# Fitting a nanobody to a helical patch of mixed chemistry

How do you grip a surface where oily side chains sit right beside charged ones? Covering leucine and methionine is rewarding, but covering a charge without offering it a partner has a cost. That is the problem posed by a mostly helical site on our target, the activator of photopigment and puc expression from Hyphomicrobiales, possibly just one domain of it.

Here is the target: MYRLFYMSTARRDLEKAEVNRMLAAAALKNSLMGITGAIGYDGERFAQILEGDKNDVTGLMETIRADNRHSGIVIIAEKTVERRIYEGWGMKHMDSLIFDDFESAMADA

And here is the starting nanobody: QVQLVESGGGLVQAEGSLRLSCLVSGDVFNLNLVGWYRQAPGKQREFVARIIGSSGIKYADSVRGRFTISKDNSKKTLYLQMGSLQPEDTAVYYCRLLDYDDYWGQGTQVTVSS

In silico complex, binder last:
């Protein structure tokens, strides 16, 4: 099991409705890919944790890096883990970018 | 408008091989989450294989070792190389592209005779 945390800068012209469609599509795609996680968006930046098979998460990061709806992607942390912490969540939506919440999630072994 | 068109199906003898192609047309940058599904007569549609990016390849247990999924982003084409075909592989094969929306092809018939 692999867990990865990244942050990025959202494209400045994203409308709220487009962001909502993005998040819904990501949740569906993650469920179909066997990937779980959480995402936060504060109007300026995205923060996301992804969990799954290492090859699958790596493949998904390729698609995320190519997505023109954000830029400035920085991998904050990545690790091999024994279990998921977002089991049952294709994508859990966080109300804000509280960095401590994401760091606490990454500290879980 | 995105469209998926499968080709390469047909009748083949058991132990034979076929290569399916799926041409993706429309405003699509690349083939990031793509796969193959199949539906045999009287059965539900089932997963065959998929790719996430360049490294997220997965196969159904029933086809692992016999089928190979691949893609060519420059040609906007998804492939399924099917080897060691058996009568149980007889089905309509569908390609799928999951982007913002969920796109399916029309299907191509594969019939494996004994």
């Amino acid at each position: 099991m692999y867990r990865l945390f990244y942050m990025s800068t959202a494209r400045r012209d994203l409308e709220k409705a487009e962001v909502n469609r993005m998040l819904a599509a990501a949740a569906l795609k993650n469920s179909l890919m066997g990937i779980t996680g959480a995402i936060g968006y504060d109007g300026e930046r995205f923060a996301q944790i992804l969990e799954g098979d290492k090859n699958d998460v790596t493949g998904l990061m390729e698609t995320i890096r190519a997505d023109n709806r954000h830029s400035g992607i920085v991998i904050i942390a990545e690790k091999t883990v024994e279990r998921r912490i977002y089991e049952g969540w294709g994508m859990k939506h966080m109300d804000s970018l509280i960095f401590d919440d994401f760091e606490s999630a990454m500290a879980d072994a | 408008q995105v469209q998926l068109v499968e080709s390469g199906g047909g009748l083949v003898q058991a132990e034979g091989s076929l290569r399916l192609s799926c041409l993706v047309s429309g405003d699509v940058f690349n083939l990031n989450l793509v796969g193959w599904y199949r539906q045999a007569p009287g059965k539900q549609r089932e997963f065959v294989a998929r790719i996430i990016g360049s490294s997220g390849i997965k196969y159904a247990d029933s086809v692992r070792g016999r089928f190979t999924i691949s893609k060519d982003n420059s040609k906007k084409t998804l492939y399924l190389q099917m080897g060691s075909l058996q009568p149980e592989d007889t089905a309509v094969y569908y390609c799928r592209l999951l982007d913002y929306d969920d796109y399916w092809g029309q299907g191509t018939q594969v019939t494996v005779s004994s």

Numbering runs sequentially along each chain, with no antibody scheme. Every structure and outcome here is computed by a predictive model, and none is measured. Mutations are always in the binder, and each candidate is built on and compared with the baseline, our best design so far.

## 1. N30R

According to the prediction, N30R binds far worse than the baseline, here the starting design. The binder's N30, in CDR1, has no lasting contact with the target, yet with arginine the model cannot place the nanobody reliably. The contacts don't tell us why.

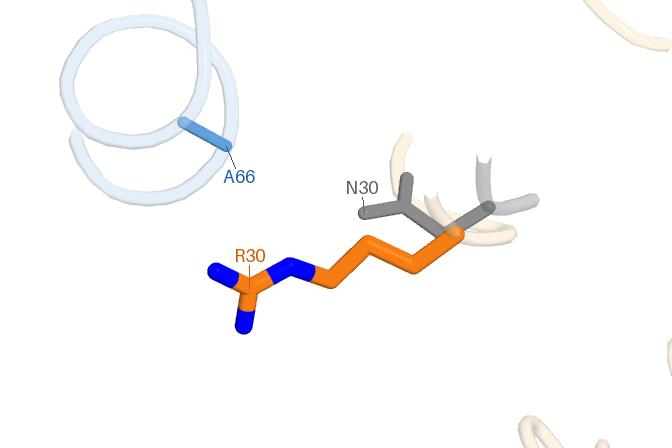
N30R near target A66, with the old side chain gray, the new one orange and target residues blue. The close-ups each come from a single predicted structure, whose polar contacts are dashed; the discussion ignores those that don't recur across predictions.

## 2. N32S

N32S on the target: a probable improvement, and a large one. This CDR1 asparagine rests against target T63, while serine makes no persistent contact. The gains appear elsewhere: binder L31 reaches target A66, binder L33 reaches target L32, and binder I52 trades target D56 for T63. Binder R50 gives up a hydrogen bond to the backbone of target M33.

I infer that the smaller side chain lets its hydrophobic neighbors settle in. We carry N32S forward.

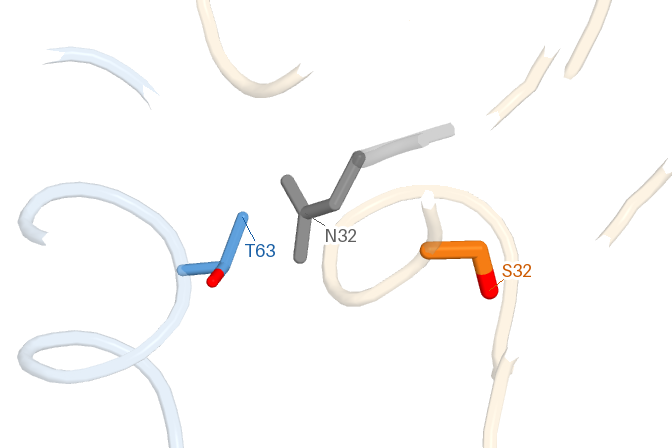
N32S beside target T63.

## 3. R50K/S55G/R96K

The complex with R50K/S55G/R96K is predicted to be far weaker than the baseline, and has no dependable geometry. In CDR2, binder R50 normally lies against target M33 and forms a salt bridge with target D56, while binder S55 hydrogen-bonds to the backbone of target N55 and G59. Binder R96, in CDR3, only grazes target L32.

Lysine keeps the charge but lacks arginine's flat guanidinium, and glycine has no hydroxyl. Either could matter, but we can't separate these mutations.

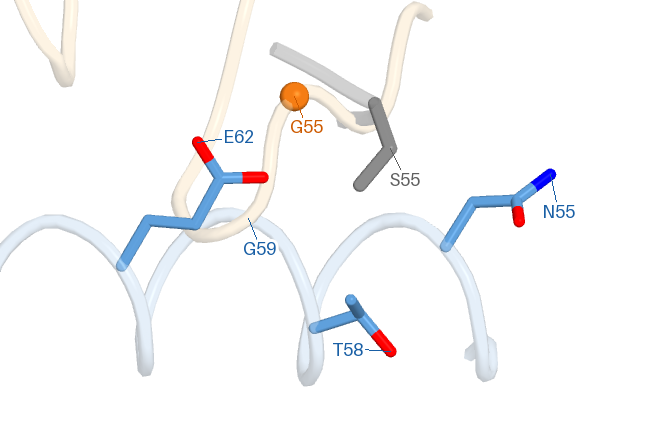
S55G overlaid on the baseline pose, with target N55, T58, G59 and E62.

## 4. L33V

With L33V, predicted binding deteriorates. This CDR1 leucine spans target K29, L32 and M33, and the shorter valine misses L32. Binder I52 also loses target T63, binder L98 loses target L28, and binder R50 returns to the backbone of target M33. Leucine's reach seems to matter.

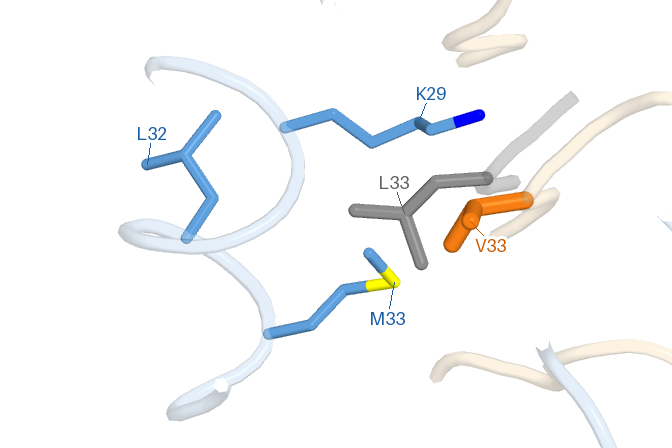
L33V with target K29, L32 and M33.

## 5. I57K

With I57K, the nanobody may well bind just as before, the model says. Isoleucine and lysine alike merely brush target D56 from the edge of CDR2. Opposite charges are nearby, but no salt bridge forms, and we keep the baseline.

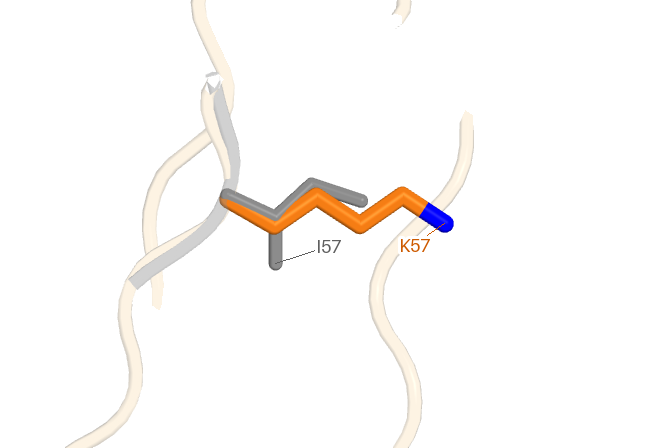
I57K, with no target residue close enough to draw.

## 6. Y100E

If I had to sum up the prediction for Y100E in a word, it'd be "better." This CDR3 tyrosine leans on target M22 and R69 and hydrogen-bonds to the arginine. Glutamate gives up M22, touches target A25 and makes a salt bridge with R69. A charged partner apparently serves that arginine better than an aromatic one. Y100E joins the baseline.

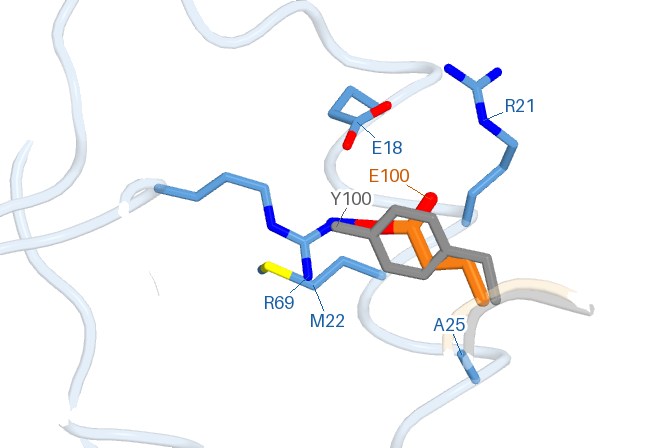
Y100E among target R21, M22, A25 and R69.

## 7. S54G/E100F/D101Y

According to the prediction, S54G/E100F/D101Y binds far worse than the baseline. In CDR2, glycine keeps the backbone hydrogen bond to target E62 but loses the one from serine's hydroxyl. In CDR3, phenylalanine lies against target R21, M22 and R69, sacrificing the salt bridge. Tyrosine replaces an unengaged aspartate and only skims target R21.

The lost salt bridge is a natural suspect, though this candidate doesn't isolate it.

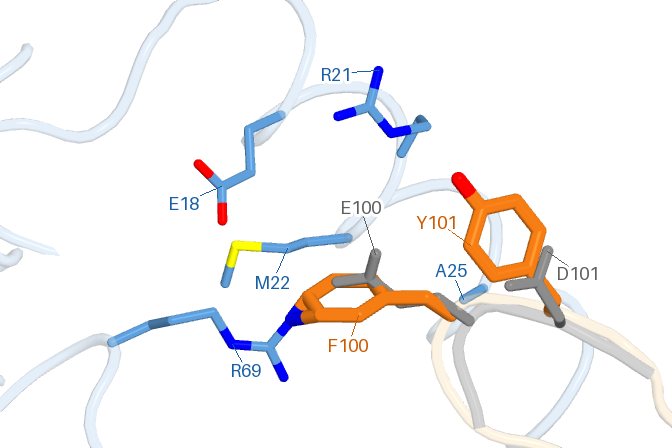
E100F/D101Y near target R21, M22 and R69.

## 8. S54R

S54R on the target: probably a wash, by the calculation. Arginine keeps the backbone hydrogen bond to target E62 and replaces serine's side-chain hydrogen bond with simple packing against that glutamate. The trade appears even, so serine stays.

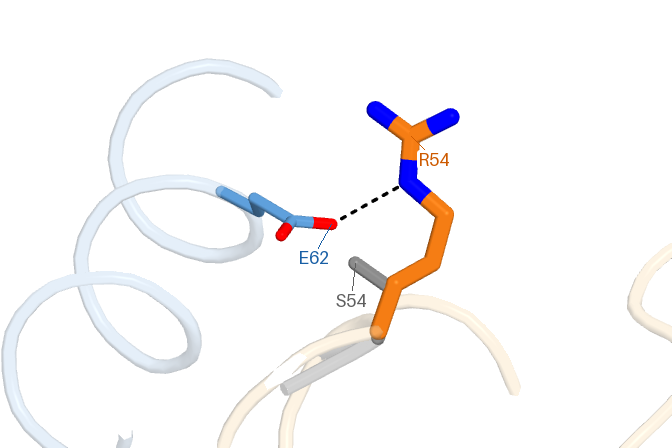
S54R beside target E62.

## 9. G53P/S55A/G56D

The G53P/S55A/G56D complex is expected to hold far less tightly than the baseline, and the model finds no convincing arrangement. In the baseline's CDR2 turn, binder G53 skirts target G59, E62 and T63, binder S55 bonds to the target backbone, and binder G56 makes a backbone-to-backbone hydrogen bond with target N55.

Proline restricts the loop, alanine removes a hydroxyl, and aspartate brings negative charge toward an acidic stretch. Any of these could contribute.

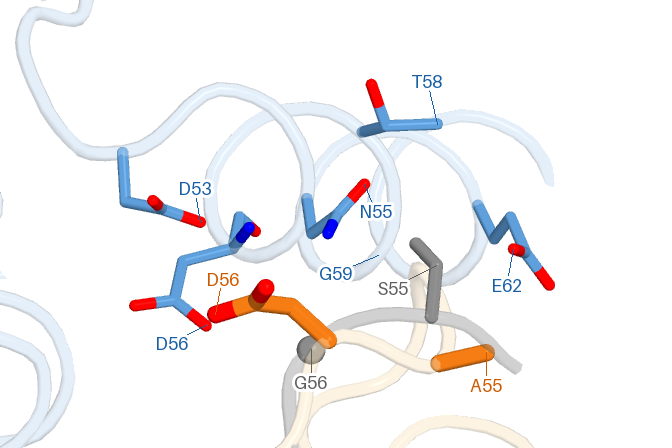
S55A/G56D overlaid on the baseline pose, near target D53, N55, D56 and G59.

## 10. L98I/D99S/E100D

With L98I/D99S/E100D, computed binding improves over the baseline. In CDR3, isoleucine keeps leucine's contacts with target L28 and K29. Serine, like the aspartate before it, lightly touches target A25, and now K29 too. The shorter acid at binder position 100 lets go of A25 but retains the salt bridge to target R69.

Meanwhile, binder D102 comes to rest against target L28. Perhaps the loop fits more snugly, but no single mutation can take the credit. All three go forward.

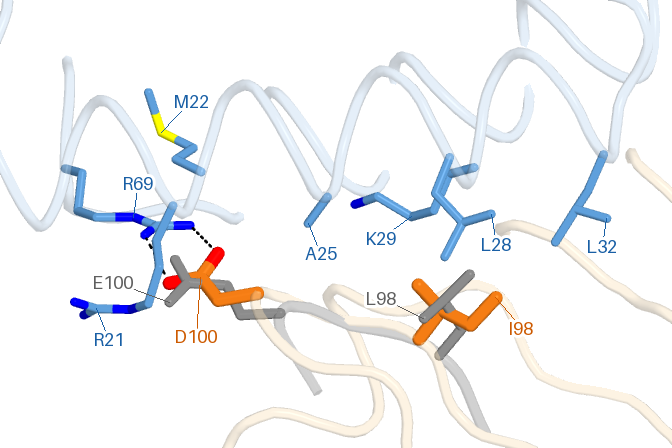
L98I/E100D with target A25, L28, K29 and R69.

## 11. G53K

With G53K, the nanobody may well bind far less avidly: the prediction no longer settles on a trustworthy complex. This CDR2 glycine lies just off target G59, E62 and T63. Lysine might seem a good partner for that glutamate, but there is probably too little room, or the turn needs glycine's flexibility.

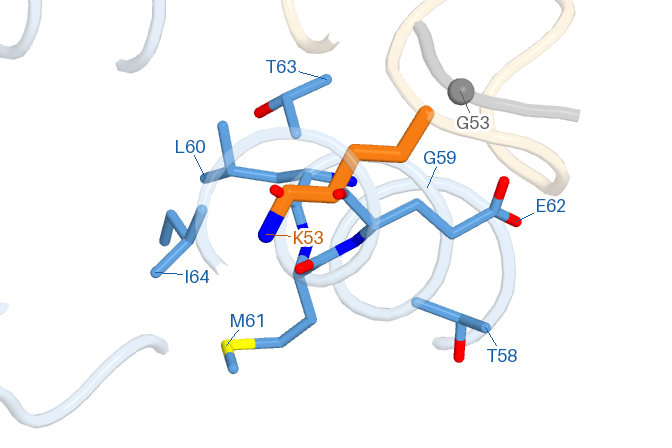
G53K overlaid on the baseline pose, facing target G59, E62 and T63.

## 12. S99P

My one word for the predicted effect of S99P is "worse." Serine makes only glancing contact with target A25 and K29. With proline, the backbone here hydrogen-bonds to K29, and binder D100 reaches A25.

But look at CDR2: I52 loses target T63, S55 loses its packing against target N55, and R50 swaps packing against target M33 for a backbone hydrogen bond. Stiffening CDR3 may shift the whole nanobody.

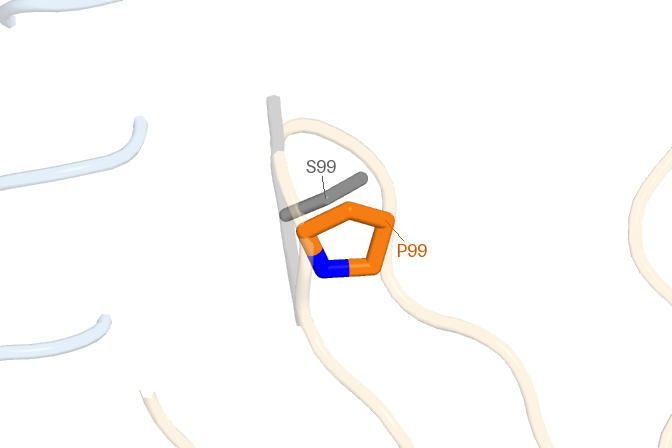
S99P, with no target residue near enough to show.

## 13. L31I

According to the prediction, L31I binds worse than the baseline. This CDR1 position keeps its contacts with target A66 and D67 and even adds a backbone hydrogen bond to target K29. However, binder L33 loses target L32, binder I52 loses target T63, and binder R50 makes the same swap at target M33. Branching next to the backbone plausibly unseats the neighbors.

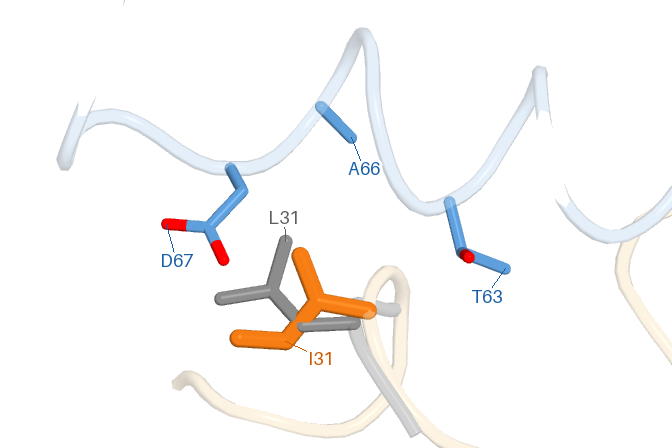
L31I with target T63, A66 and D67.

## 14. I52Y/S54R/S55N

I52Y/S54R/S55N on the target: a probable impairment. In CDR2, isoleucine nestles among target M33, G59, L60 and T63. The larger tyrosine keeps M33 and L60 and reaches target K29, but leaves G59 and T63. Arginine forms a salt bridge with target E62 in place of serine's hydrogen bonds. Asparagine loses the bonds to the target backbone and only grazes target D56.

Binder R50 also abandons its salt bridge with target D56, turning to target L32. Since S54R alone looks neutral, I suspect the other mutations, or the combination.

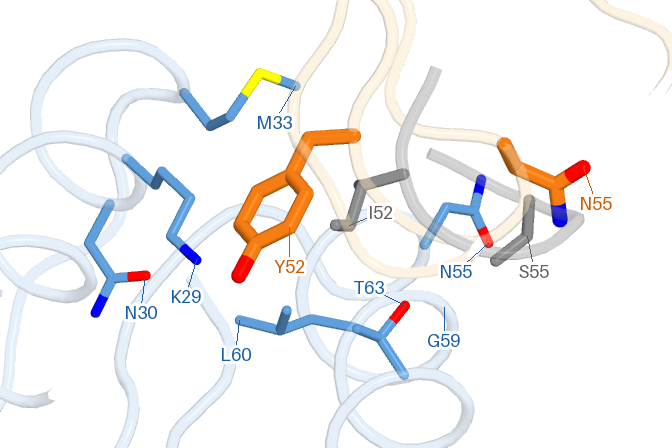
I52Y/S55N with target K29, M33, N55, G59, L60 and T63.

## 15. R50H/D100G/D102R

The R50H/D100G/D102R complex is modelled as far weaker than the baseline, with no credible placement. Histidine is shorter than arginine and mostly neutral, a poor substitute opposite target D56. Glycine removes the partner for target R69, and arginine reverses the charge of a residue resting on target L28. Losing the salt bridges could explain the result, though we can't apportion blame.

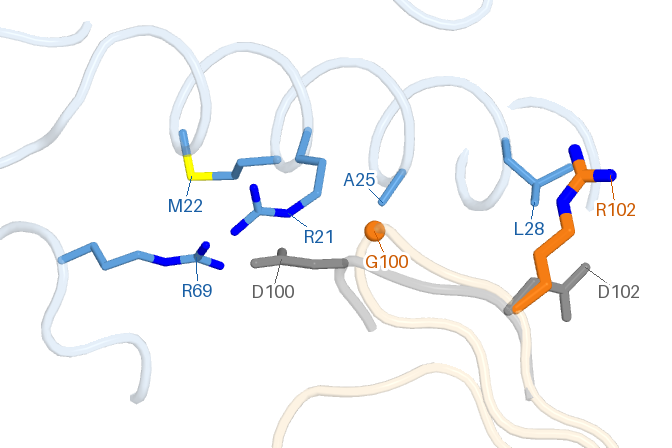
D100G/D102R overlaid on the baseline pose, near target R21, L28 and R69.

## 16. L33I

With L33I, predicted binding declines. Like valine, isoleucine keeps target K29 and M33 but misses L32. Again binder I52 loses target T63 and binder R50 moves to the backbone of target M33, while binder I98 loses target L28. Isoleucine matches leucine in size, so shape is the likelier issue: both replacements branch at the beta carbon.

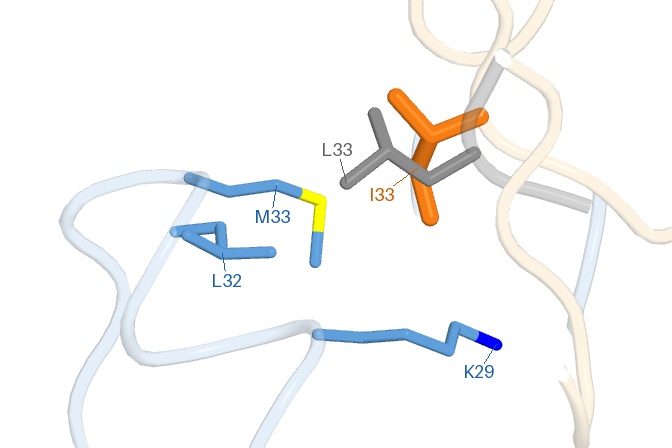
L33I with target K29, L32 and M33.

## 17. I98R

With I98R, the nanobody may well bind far less avidly, and its computed position becomes unreliable. This CDR3 isoleucine lies against target L28 and K29, where leucine also fits. Arginine presumably spoils a hydrophobic contact while bringing positive charge close to a lysine.

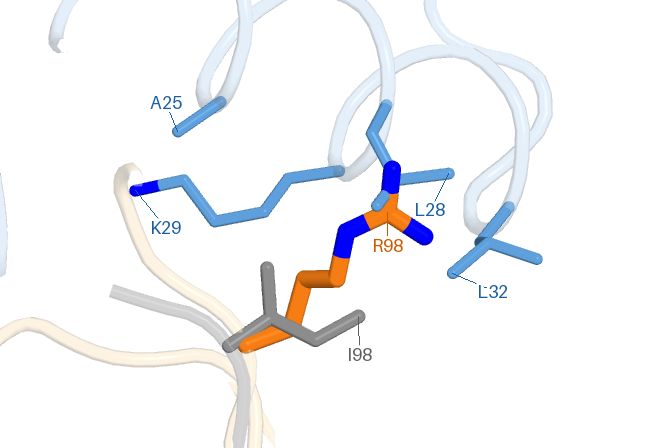
I98R overlaid on the baseline pose, with target A25, L28, K29 and L32.

## What this target wants

Our best design carries N32S/L98I/D99S/Y100D relative to the start. It is predicted to bind far better, through a confidently modelled interface.

Its sequence is: QVQLVESGGGLVQAEGSLRLSCLVSGDVFNLSLVGWYRQAPGKQREFVARIIGSSGIKYADSVRGRFTISKDNSKKTLYLQMGSLQPEDTAVYYCRLISDDDYWGQGTQVTVSS

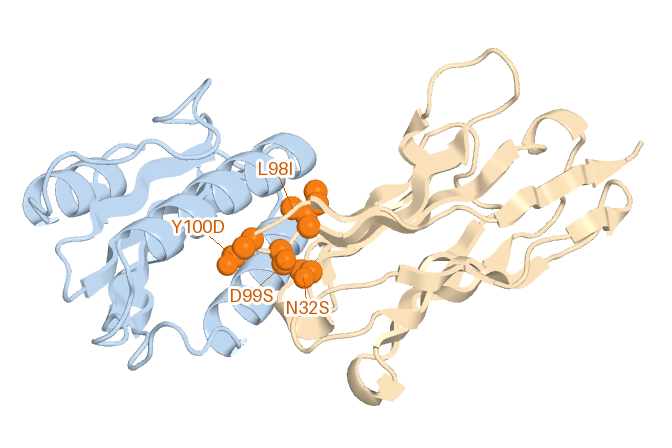
The final complex, target pale blue and binder pale orange, with side chains that differ from the start as orange spheres.

The predictions favor a center of well-fitted aliphatic side chains. Binder L31 covers target A66 and D67, binder L33 spans target K29, L32 and M33, and binder I52 sits among target M33, G59, L60 and T63. Binder I98 meets target L28 and K29, with binder D102 also against L28. Small residues appear to make room: serine at binder position 32 and glycine at 53.

Around that center, they favor matched polar partners: arginine at binder position 50 for target D56, an acid at 100 for target R69, and serine at 55 for the target backbone. Binder position 54 accepts serine or arginine opposite target E62.

They disfavor beta branching at binder positions 31 and 33, proline at 99, and long positive side chains at 30, 53 and 98. And they caution against judging a mutation by its own contacts, because a new hydrogen bond can come with a poorer fit elsewhere.